Side-chain edits in a minibinder against the SUMO ligase PIAS1

The binder covered a largely helical, hydrophobic surface of the E3 SUMO-protein ligase PIAS1 from the Drosophila obscura subgroup, together with the loops bordering it. It was a minibinder of 63 residues with two helices. All structures and binding effects described here were computed, and none was measured.

Target sequence: MTNQGGVTFGFISDQHPIINDMVNSIKKMVAAHSVQKCFLVNNTFAARPDVPNIMVSLNCPVNERKIKVPCRGLACTHFLCFDAAAYLVKSLCENRWTCPLCHKWTPFHELCIDGYFLHVLQSGLLEQLDFEIKVHRNGAWSVPGREYQSISYISA

Starting binder: MSSEEESEERLDEILEILQSAYRILKERFKKRSSSDSGSSESKKKLIRLLYEIIAELFDKIFQ

A model of the two together, with the target as the first chain:
């Protein structure tokens, strides 16, 4: 029927040394992106002084599923992310590397893991049907309807 | 070799691995389908399998 996992890794297992390099590269991208995310928050709310929060979808525009690994291009200025795996598959199959949200050139080498969204998705505070969050002016986030769970990402 | 050049070289290697996996799977699906009539369905199956491979890699990285 559908192949769900273990056969998949067996098929490419002889590429084992590269996996460690991917991990290291992604860790570097996550660290660098936290700084970029502060910039996006500041810019969005500076342009809209009367808005206390914005609603942000947790679903990937490429496959319409909840994002697992939140990704963006370095040049992207939107809060929305796409799923890294979904984007890679689309881009490899189409041989076209453009952001599905803003349409800017977004090559593999300029992909970033969005540390803000990764923190949200790995928080343990989302339920299965939570597909949106509020992002507040101070950078904290909450789930609509459960505002007592507002959590700071950049709490310095 | 600088730290930035080492990282760029490794990203190039990762991209080549992903491109190679795509080509291998494409060829394997071509052979299995005998594919006169099934090219659209074959492509959907290829996309799904490639997604599962890549998603599993990311799952391992972030677990």
């Amino acid at each position: 029927m559908t192949n769900q996992g273990g056969v998949t890794f067996g098929f490419i297992s002889d590429q084992h040394p590269i996996i460690n390099d991917m991990v290291n590269s992604i860790k570097k991208m996550v660290a660098a992106h936290s700084v970029q995310k502060c910039f996006l928050v500041n810019n969005t709310f500076a342009a809209r002084p009367d808005v206390p929060n914005i609603m942000v979808s947790l679903n990937c525009p490429v496959n319409e599923r909840k994002i697992k690994v939140p990704c963006r291009g370095l040049a992207c200025t939107h809060f929305l992310c796409f799923d890294a795996a979904a984007y890679l598959v689309k881009s490899l199959c189409e041989n076209r590397w453009t952001c599905p949200l803003c349409h800017k050139w977004t090559p593999f080498h300029e992909l970033c893991i969005d540390g803000y969204f990764l923190h949200v998705l790995q928080s343990g505070l989302l339920e299965q049907l939570d597909f949106e969050i509020k992002v507040h002016r101070n950078g904290a986030w909450s789930v609509p309807g459960r505002e007592y769970q507002s959590i700071s990402y950049i709490s310095a | 070799m600088s730290s930035e050049e080492e990282s760029e070289e490794r990203l190039d290697e990762i991209l080549e691995i992903l491109q190679s996996a795509y080509r291998i799977l494409k060829e394997r699906f071509k052979k299995r389908s005998s594919s006169d009539s099934g090219s659209s369905e074959s492509k959907k199956k290829l996309i799904r399998l490639l997604y599962e491979i890549i998603a599993e890699l990311f799952d391992k990285i972030f677990q």

Each trial edited the current lead, initially the starting binder, and was compared with it.

The first trial put isoleucine in place of Glu56, a second-helix residue with no steady target contact. Predicted affinity fell. The variant could not be placed reliably on the target, so contacts offered no explanation, though a greasy side chain may have been ill suited to an exposed site.

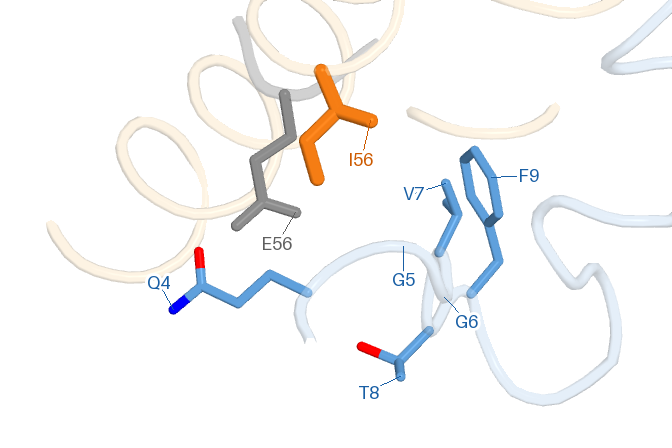
Isoleucine in place of Glu56 near target Val7, Thr8 and Phe9, with the old side chain gray, the new one orange and target residues blue. Dashes in these pictures mark polar contacts in a single prediction; the discussion ignores those that don't recur across predictions.

Trial 2 combined valine in place of Leu11, threonine in place of Leu15 and arginine in place of Lys45. Leu11 had lain against target Phe108 and His109, Leu15 against target Trp97 and Phe108, and Lys45 had no regular partner. Computed binding went up sharply, and this became the current lead. Val11 kept His109, Thr15 grazed Trp97 and Arg45 stayed free. The binder shifted, with its Ile17 and Ala21 reaching target Asp21 and Met22 and its Gln19 hydrogen bonding to the backbone of target Leu92. Smaller side chains may have let the first helix settle, but no single edit could be credited.

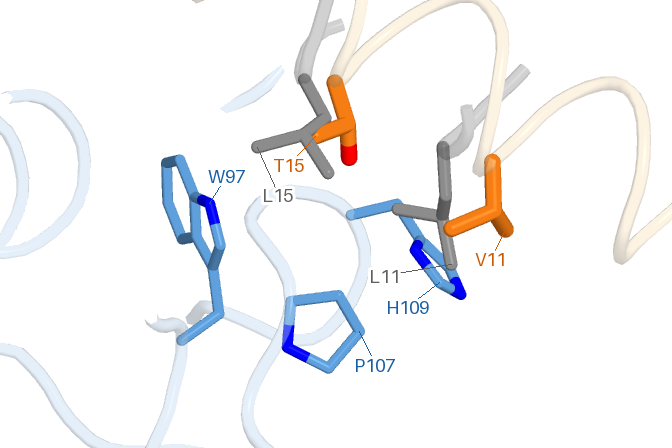
Valine in place of Leu11 and threonine in place of Leu15 by target Trp97, Pro107 and His109, with the old binder superimposed on the new pose.

Next came methionine in place of Phe62, which sat at the end of the second helix against target Val30, Ile113 and Leu118. The edit was predicted to be helpful and was carried forward. Met62 kept the same partners, while binder Ile54 and Leu57 gained target Met22 and the first helix lost some contact with target His16 and Ile19. A flexible chain probably fitted this hydrophobic pocket more easily than a rigid ring.

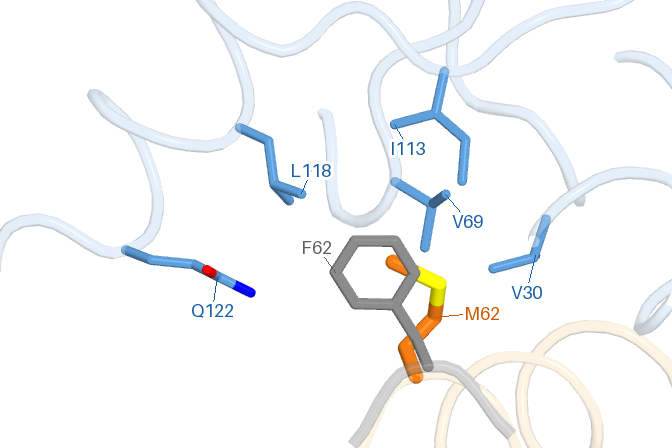
Methionine in place of Phe62 among target Val30, Val69, Ile113 and Leu118.

Trial 4 tested methionine in place of Phe58, which was enclosed by target Ile26, Met29, Val69, Ala84, Ala85 and Leu88. The calculation strongly disfavored it, and no dependable binding mode emerged. This pocket probably needed the bulk and flat shape of the ring.

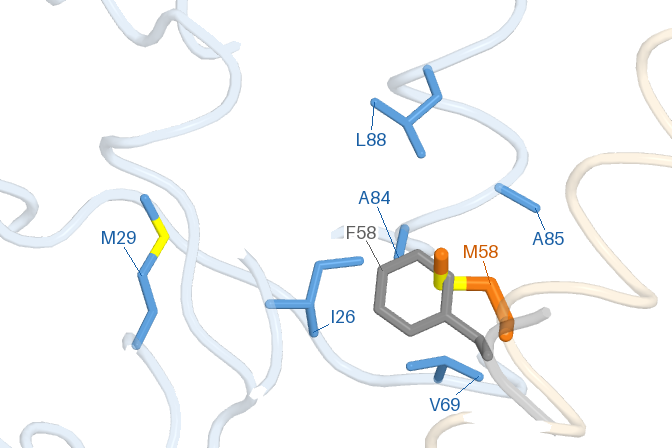
Methionine in place of Phe58, with target Ile26, Met29, Val69 and Leu88.

Trial 5 used phenylalanine in place of Leu18, methionine in place of Tyr22 and tryptophan in place of Ile24. On the target, Leu18 had touched Met22, Ser25 and Phe108, Tyr22 had touched Leu92 and Cys93, and Ile24 had touched Ile18. Predicted affinity fell steeply. Phe18 turned toward target Leu88 and Leu92 and Trp24 added target His16, but the new methionine found no partner. Binder Arg28 and Arg32 lost hydrogen bonds to the target backbone, and binder Asp59 lost its salt bridge to target Lys68. The extra bulk may have unseated the helix.

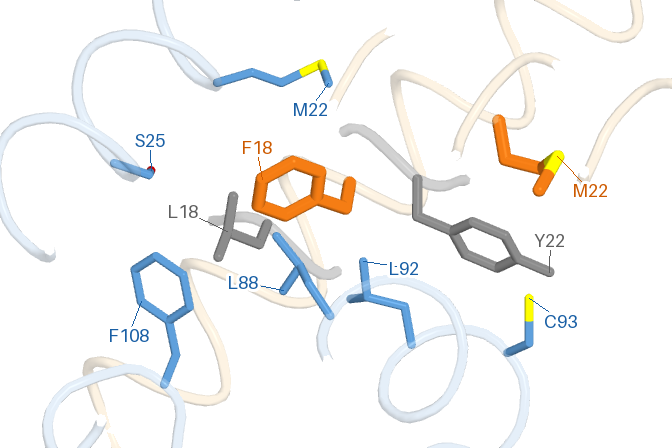
Phenylalanine in place of Leu18 and methionine in place of Tyr22, near target Met22, Leu92, Cys93 and Phe108.

The edit in trial 6 was serine in place of Gln19, which rested on target Leu92. It was computed to be very unfavorable. Ser19 hardly reached Leu92, and the distant Arg28 and Arg32 of the binder again lost backbone hydrogen bonds. The longer glutamine may have helped position the whole helix.

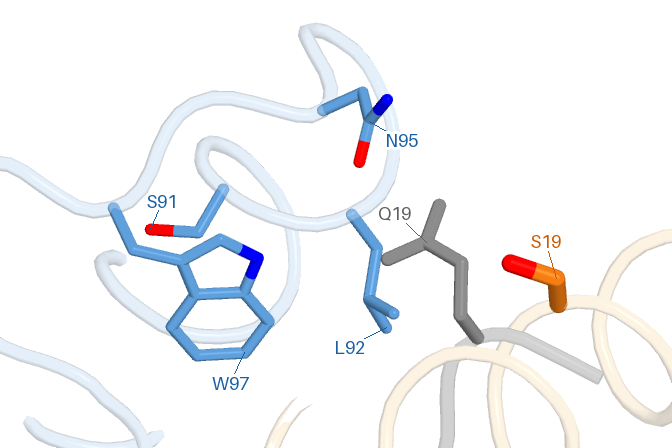
Serine in place of Gln19 beside target Leu92, Asn95 and Trp97.

Trial 7 introduced asparagine in place of Tyr22, whose ring covered target Leu92 and Cys93. Computed binding went down sharply. Asn22 held no steady contact, the binder moved, and the same arginine hydrogen bonds disappeared. Since methionine had also failed to engage this patch, a broad ring seemed the better match.

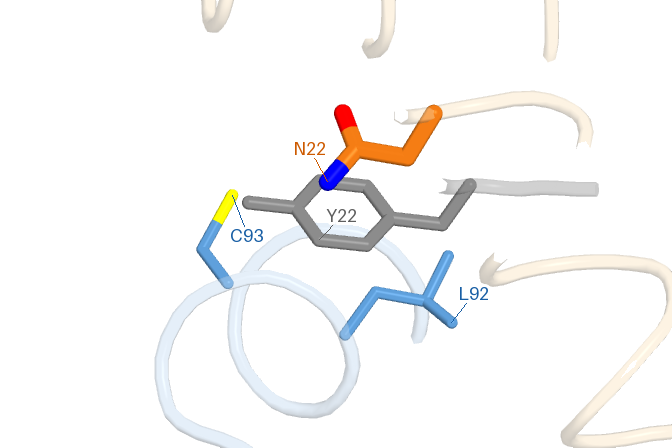
Asparagine in place of Tyr22, with target Leu92 and Cys93.

Trial 8 brought leucine in place of Arg32 and isoleucine in place of both Leu49 and Leu50. Arg32 had hydrogen bonded to the backbone of target Gly10 and Phe11, Leu49 had touched target Val7 and Phe11, and Leu50 had touched target Val89. The set was predicted to be very harmful. In a shifted pose, Leu32 and Ile49 were disengaged and Ile50 only brushed Val89. A leucine side chain cannot donate hydrogen bonds, and isoleucine branches nearer the backbone, so either change could have contributed.

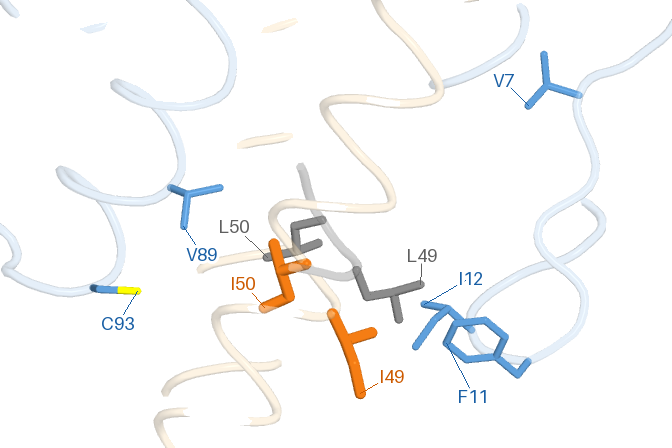
Isoleucine in place of Leu49 and Leu50, near target Val7, Phe11 and Val89.

Trial 9 had lysine in place of Gln19 and glutamate in place of both Arg32 and Leu49. Gln19 had leaned on target Leu92, and the other two had flanked target Phe11. Predicted affinity fell by a wide margin. Lys19 skimmed target Leu92 and Asn95, neither glutamate engaged, and binder Arg28 let go of Phe11. Carboxylates were probably poor partners for an aromatic ring and backbone carbonyls.

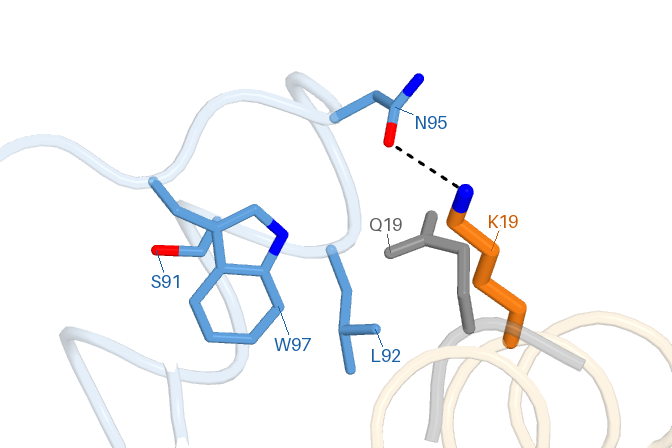
Lysine in place of Gln19 beside target Leu92, Asn95 and Trp97.

With glutamine in place of Ile61, trial 10 altered a residue nestled against target Val23, Ile26 and Lys27. The calculation heavily disfavored the variant and left its position uncertain. Burying a polar amide against this mostly nonpolar patch was a likely cost.

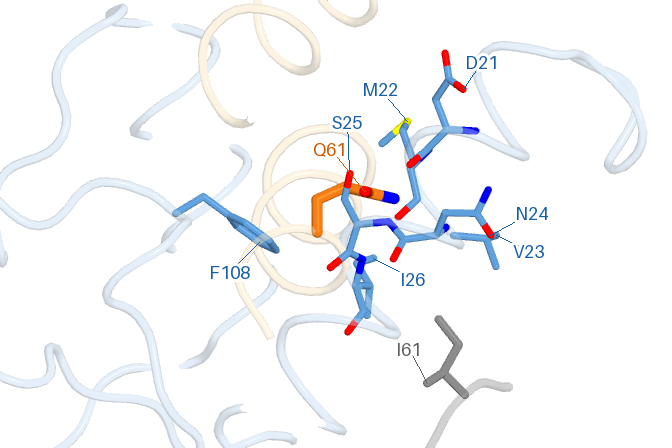
Glutamine in place of Ile61, superimposed on the earlier pose, with target Met22, Val23 and Ile26.

Trial 11 combined valine in place of Ile14, tyrosine in place of Arg28 and aspartate in place of Glu56. Ile14 had touched target Phe108, and Arg28 had lain on target Phe11 and Ile12 while bonding to the Phe11 backbone. In the current lead, Glu56 hydrogen bonded to target Thr8. Computed binding dropped far. The binder moved so that Val14 met target Val23, Tyr28 met target Cys93 and Asp56 had no partner. Losing several attachment points together probably displaced it.

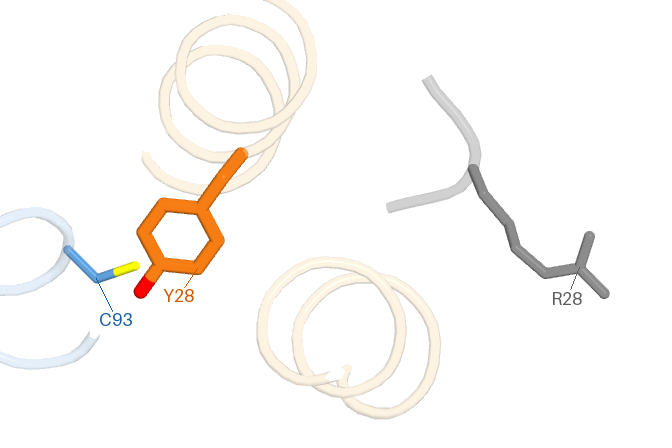
Tyrosine in place of Arg28 with target Cys93, the old binder superimposed on the new pose.

Trial 12 placed asparagine in place of Asp12, arginine in place of Tyr51 and histidine in place of Glu52. Asp12 had grazed target Trp105, Tyr51 had covered target Ala85 and Ala86, and Glu52 had touched target Val7. The combination was computed to be highly unfavorable and gave no trustworthy complex. A charge over the alanines was one possible cause, but the edits were not separated.

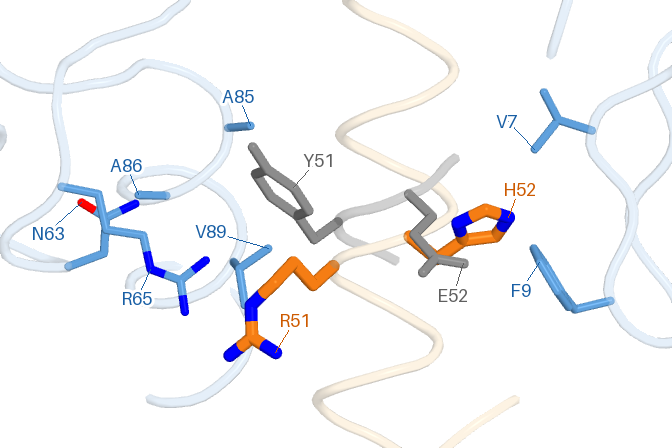
Arginine in place of Tyr51 and histidine in place of Glu52, near target Val7, Ala85 and Ala86.

Trial 13 examined asparagine in place of Arg28, the partner of target Phe11 and Ile12. Predicted affinity fell greatly. Asn28 only brushed target His16, binder Leu49 lost target Phe11, and binder Arg32 lost its bond to target Gly10. Despite new contacts elsewhere, asparagine seemed too short to hold this region in the existing pose.

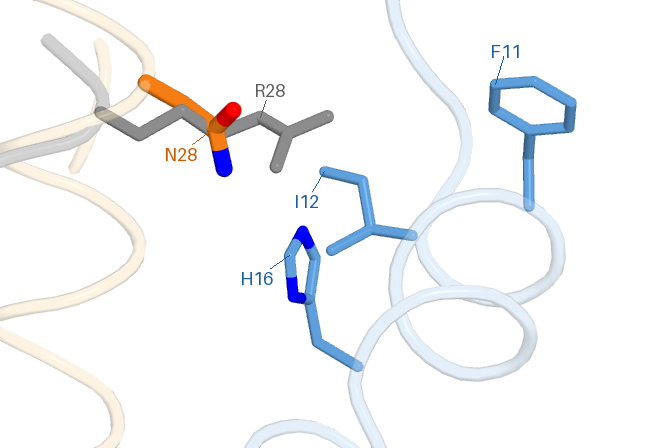
Asparagine in place of Arg28, with target Phe11, Ile12 and His16.

In trial 14 the edit was leucine in place of Ile54, which sat among target Met22, Ala85 and Leu88. It was predicted to be severely harmful, and the binder found no reliable placement. As the two residues are isomers, the site probably discriminated by shape.

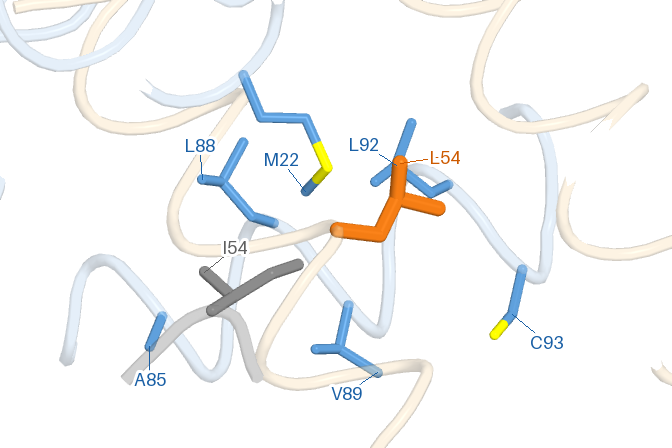
Leucine in place of Ile54, superimposed on the earlier pose, with target Met22, Ala85 and Leu88.

Trial 15 joined glutamine in place of Glu9, asparagine in place of Arg28 and leucine in place of Ile61. Glu9 had no steady contact, Arg28 had held target Phe11 and Ile12, and Ile61 had met target Val23, Ile26 and Lys27. The set was predicted to be harmless but no better, and was not kept. Gln9 and Asn28 were free, while Leu61 traded target Val23 for Val30. The binder shifted, and its Leu18 and Gln19 reached target Ile19. This new arrangement may have offset the loss of arginine, which had been costly alone.

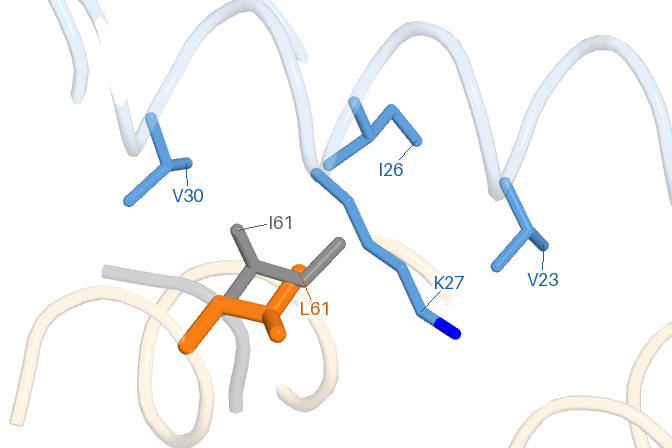
Leucine in place of Ile61 among target Val23, Ile26, Lys27 and Val30.

Trial 16 tested methionine in place of Leu18, which touched target Met22, Ser25 and Phe108. Computed binding stayed about level, and the current lead stood. Met18 exchanged Ser25 for target Leu88, and gains near target Ile19 accompanied losses elsewhere, including binder Arg32's bond to target Gly10. The site appeared to accept either aliphatic chain.

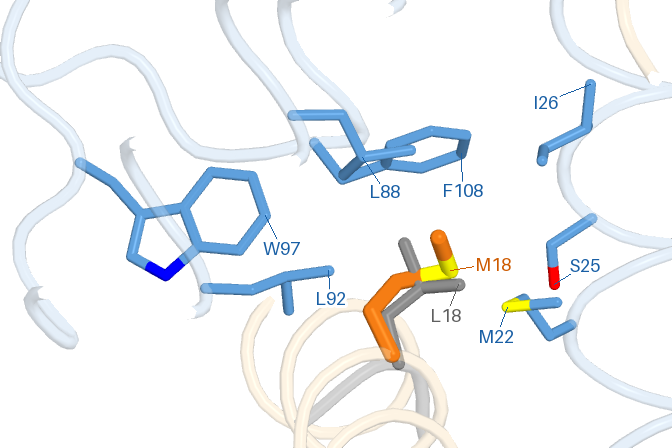
Methionine in place of Leu18, with target Met22, Ser25, Leu88 and Phe108.

Trial 17 used phenylalanine in place of Leu50, leucine in place of Tyr51 and tyrosine in place of Ile53. These had touched target Val89, the Ala85 and Ala86 pair, and Thr8, respectively. The calculation strongly disfavored the set and could not settle on a pose. The new rings may have crowded the interface, but no contacts were available to confirm this.

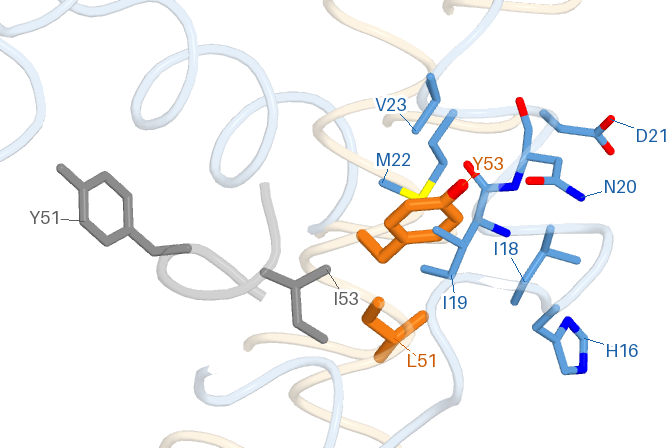
Leucine in place of Tyr51 and tyrosine in place of Ile53, superimposed on the earlier pose, with target His16, Ile18, Ile19 and Met22.

The best design overall came from trial 3 and carried Val11, Thr15, Arg45 and Met62. Its predicted affinity was far above that of the starting binder, and its interface was modelled with confidence. In that model, Thr15 lay on target Trp97 and hydrogen bonded to the backbone of target Phe108.

Final binder: MSSEEESEERVDEITEILQSAYRILKERFKKRSSSDSGSSESKKRLIRLLYEIIAELFDKIMQ

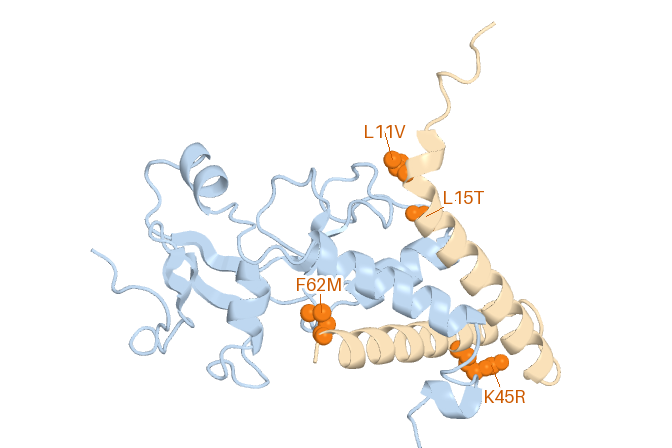
The final complex, with the target pale blue, the binder pale orange and side chains that differ from the start as orange spheres.

The predictions favored a closely fitted hydrophobic face on the binder's second helix: isoleucine at 54, phenylalanine at 58, an aliphatic residue at 61 and flexible methionine at 62. On the first helix, they favored leucine or methionine at 18, and glutamine at 19 and tyrosine at 22 over target Leu92. Small residues at 11 and 15 were favored as part of a combined edit. Around target Phe11, the preferred design used arginines at 28 and 32 to reach the backbone and leucine at 49 to meet the ring, although Arg28 was dispensable in one shifted pose. The calculations argued against shortening binder residues 19 or 22, changing the shape of 54, removing the ring at 58, making 61 polar or putting isoleucine at 56.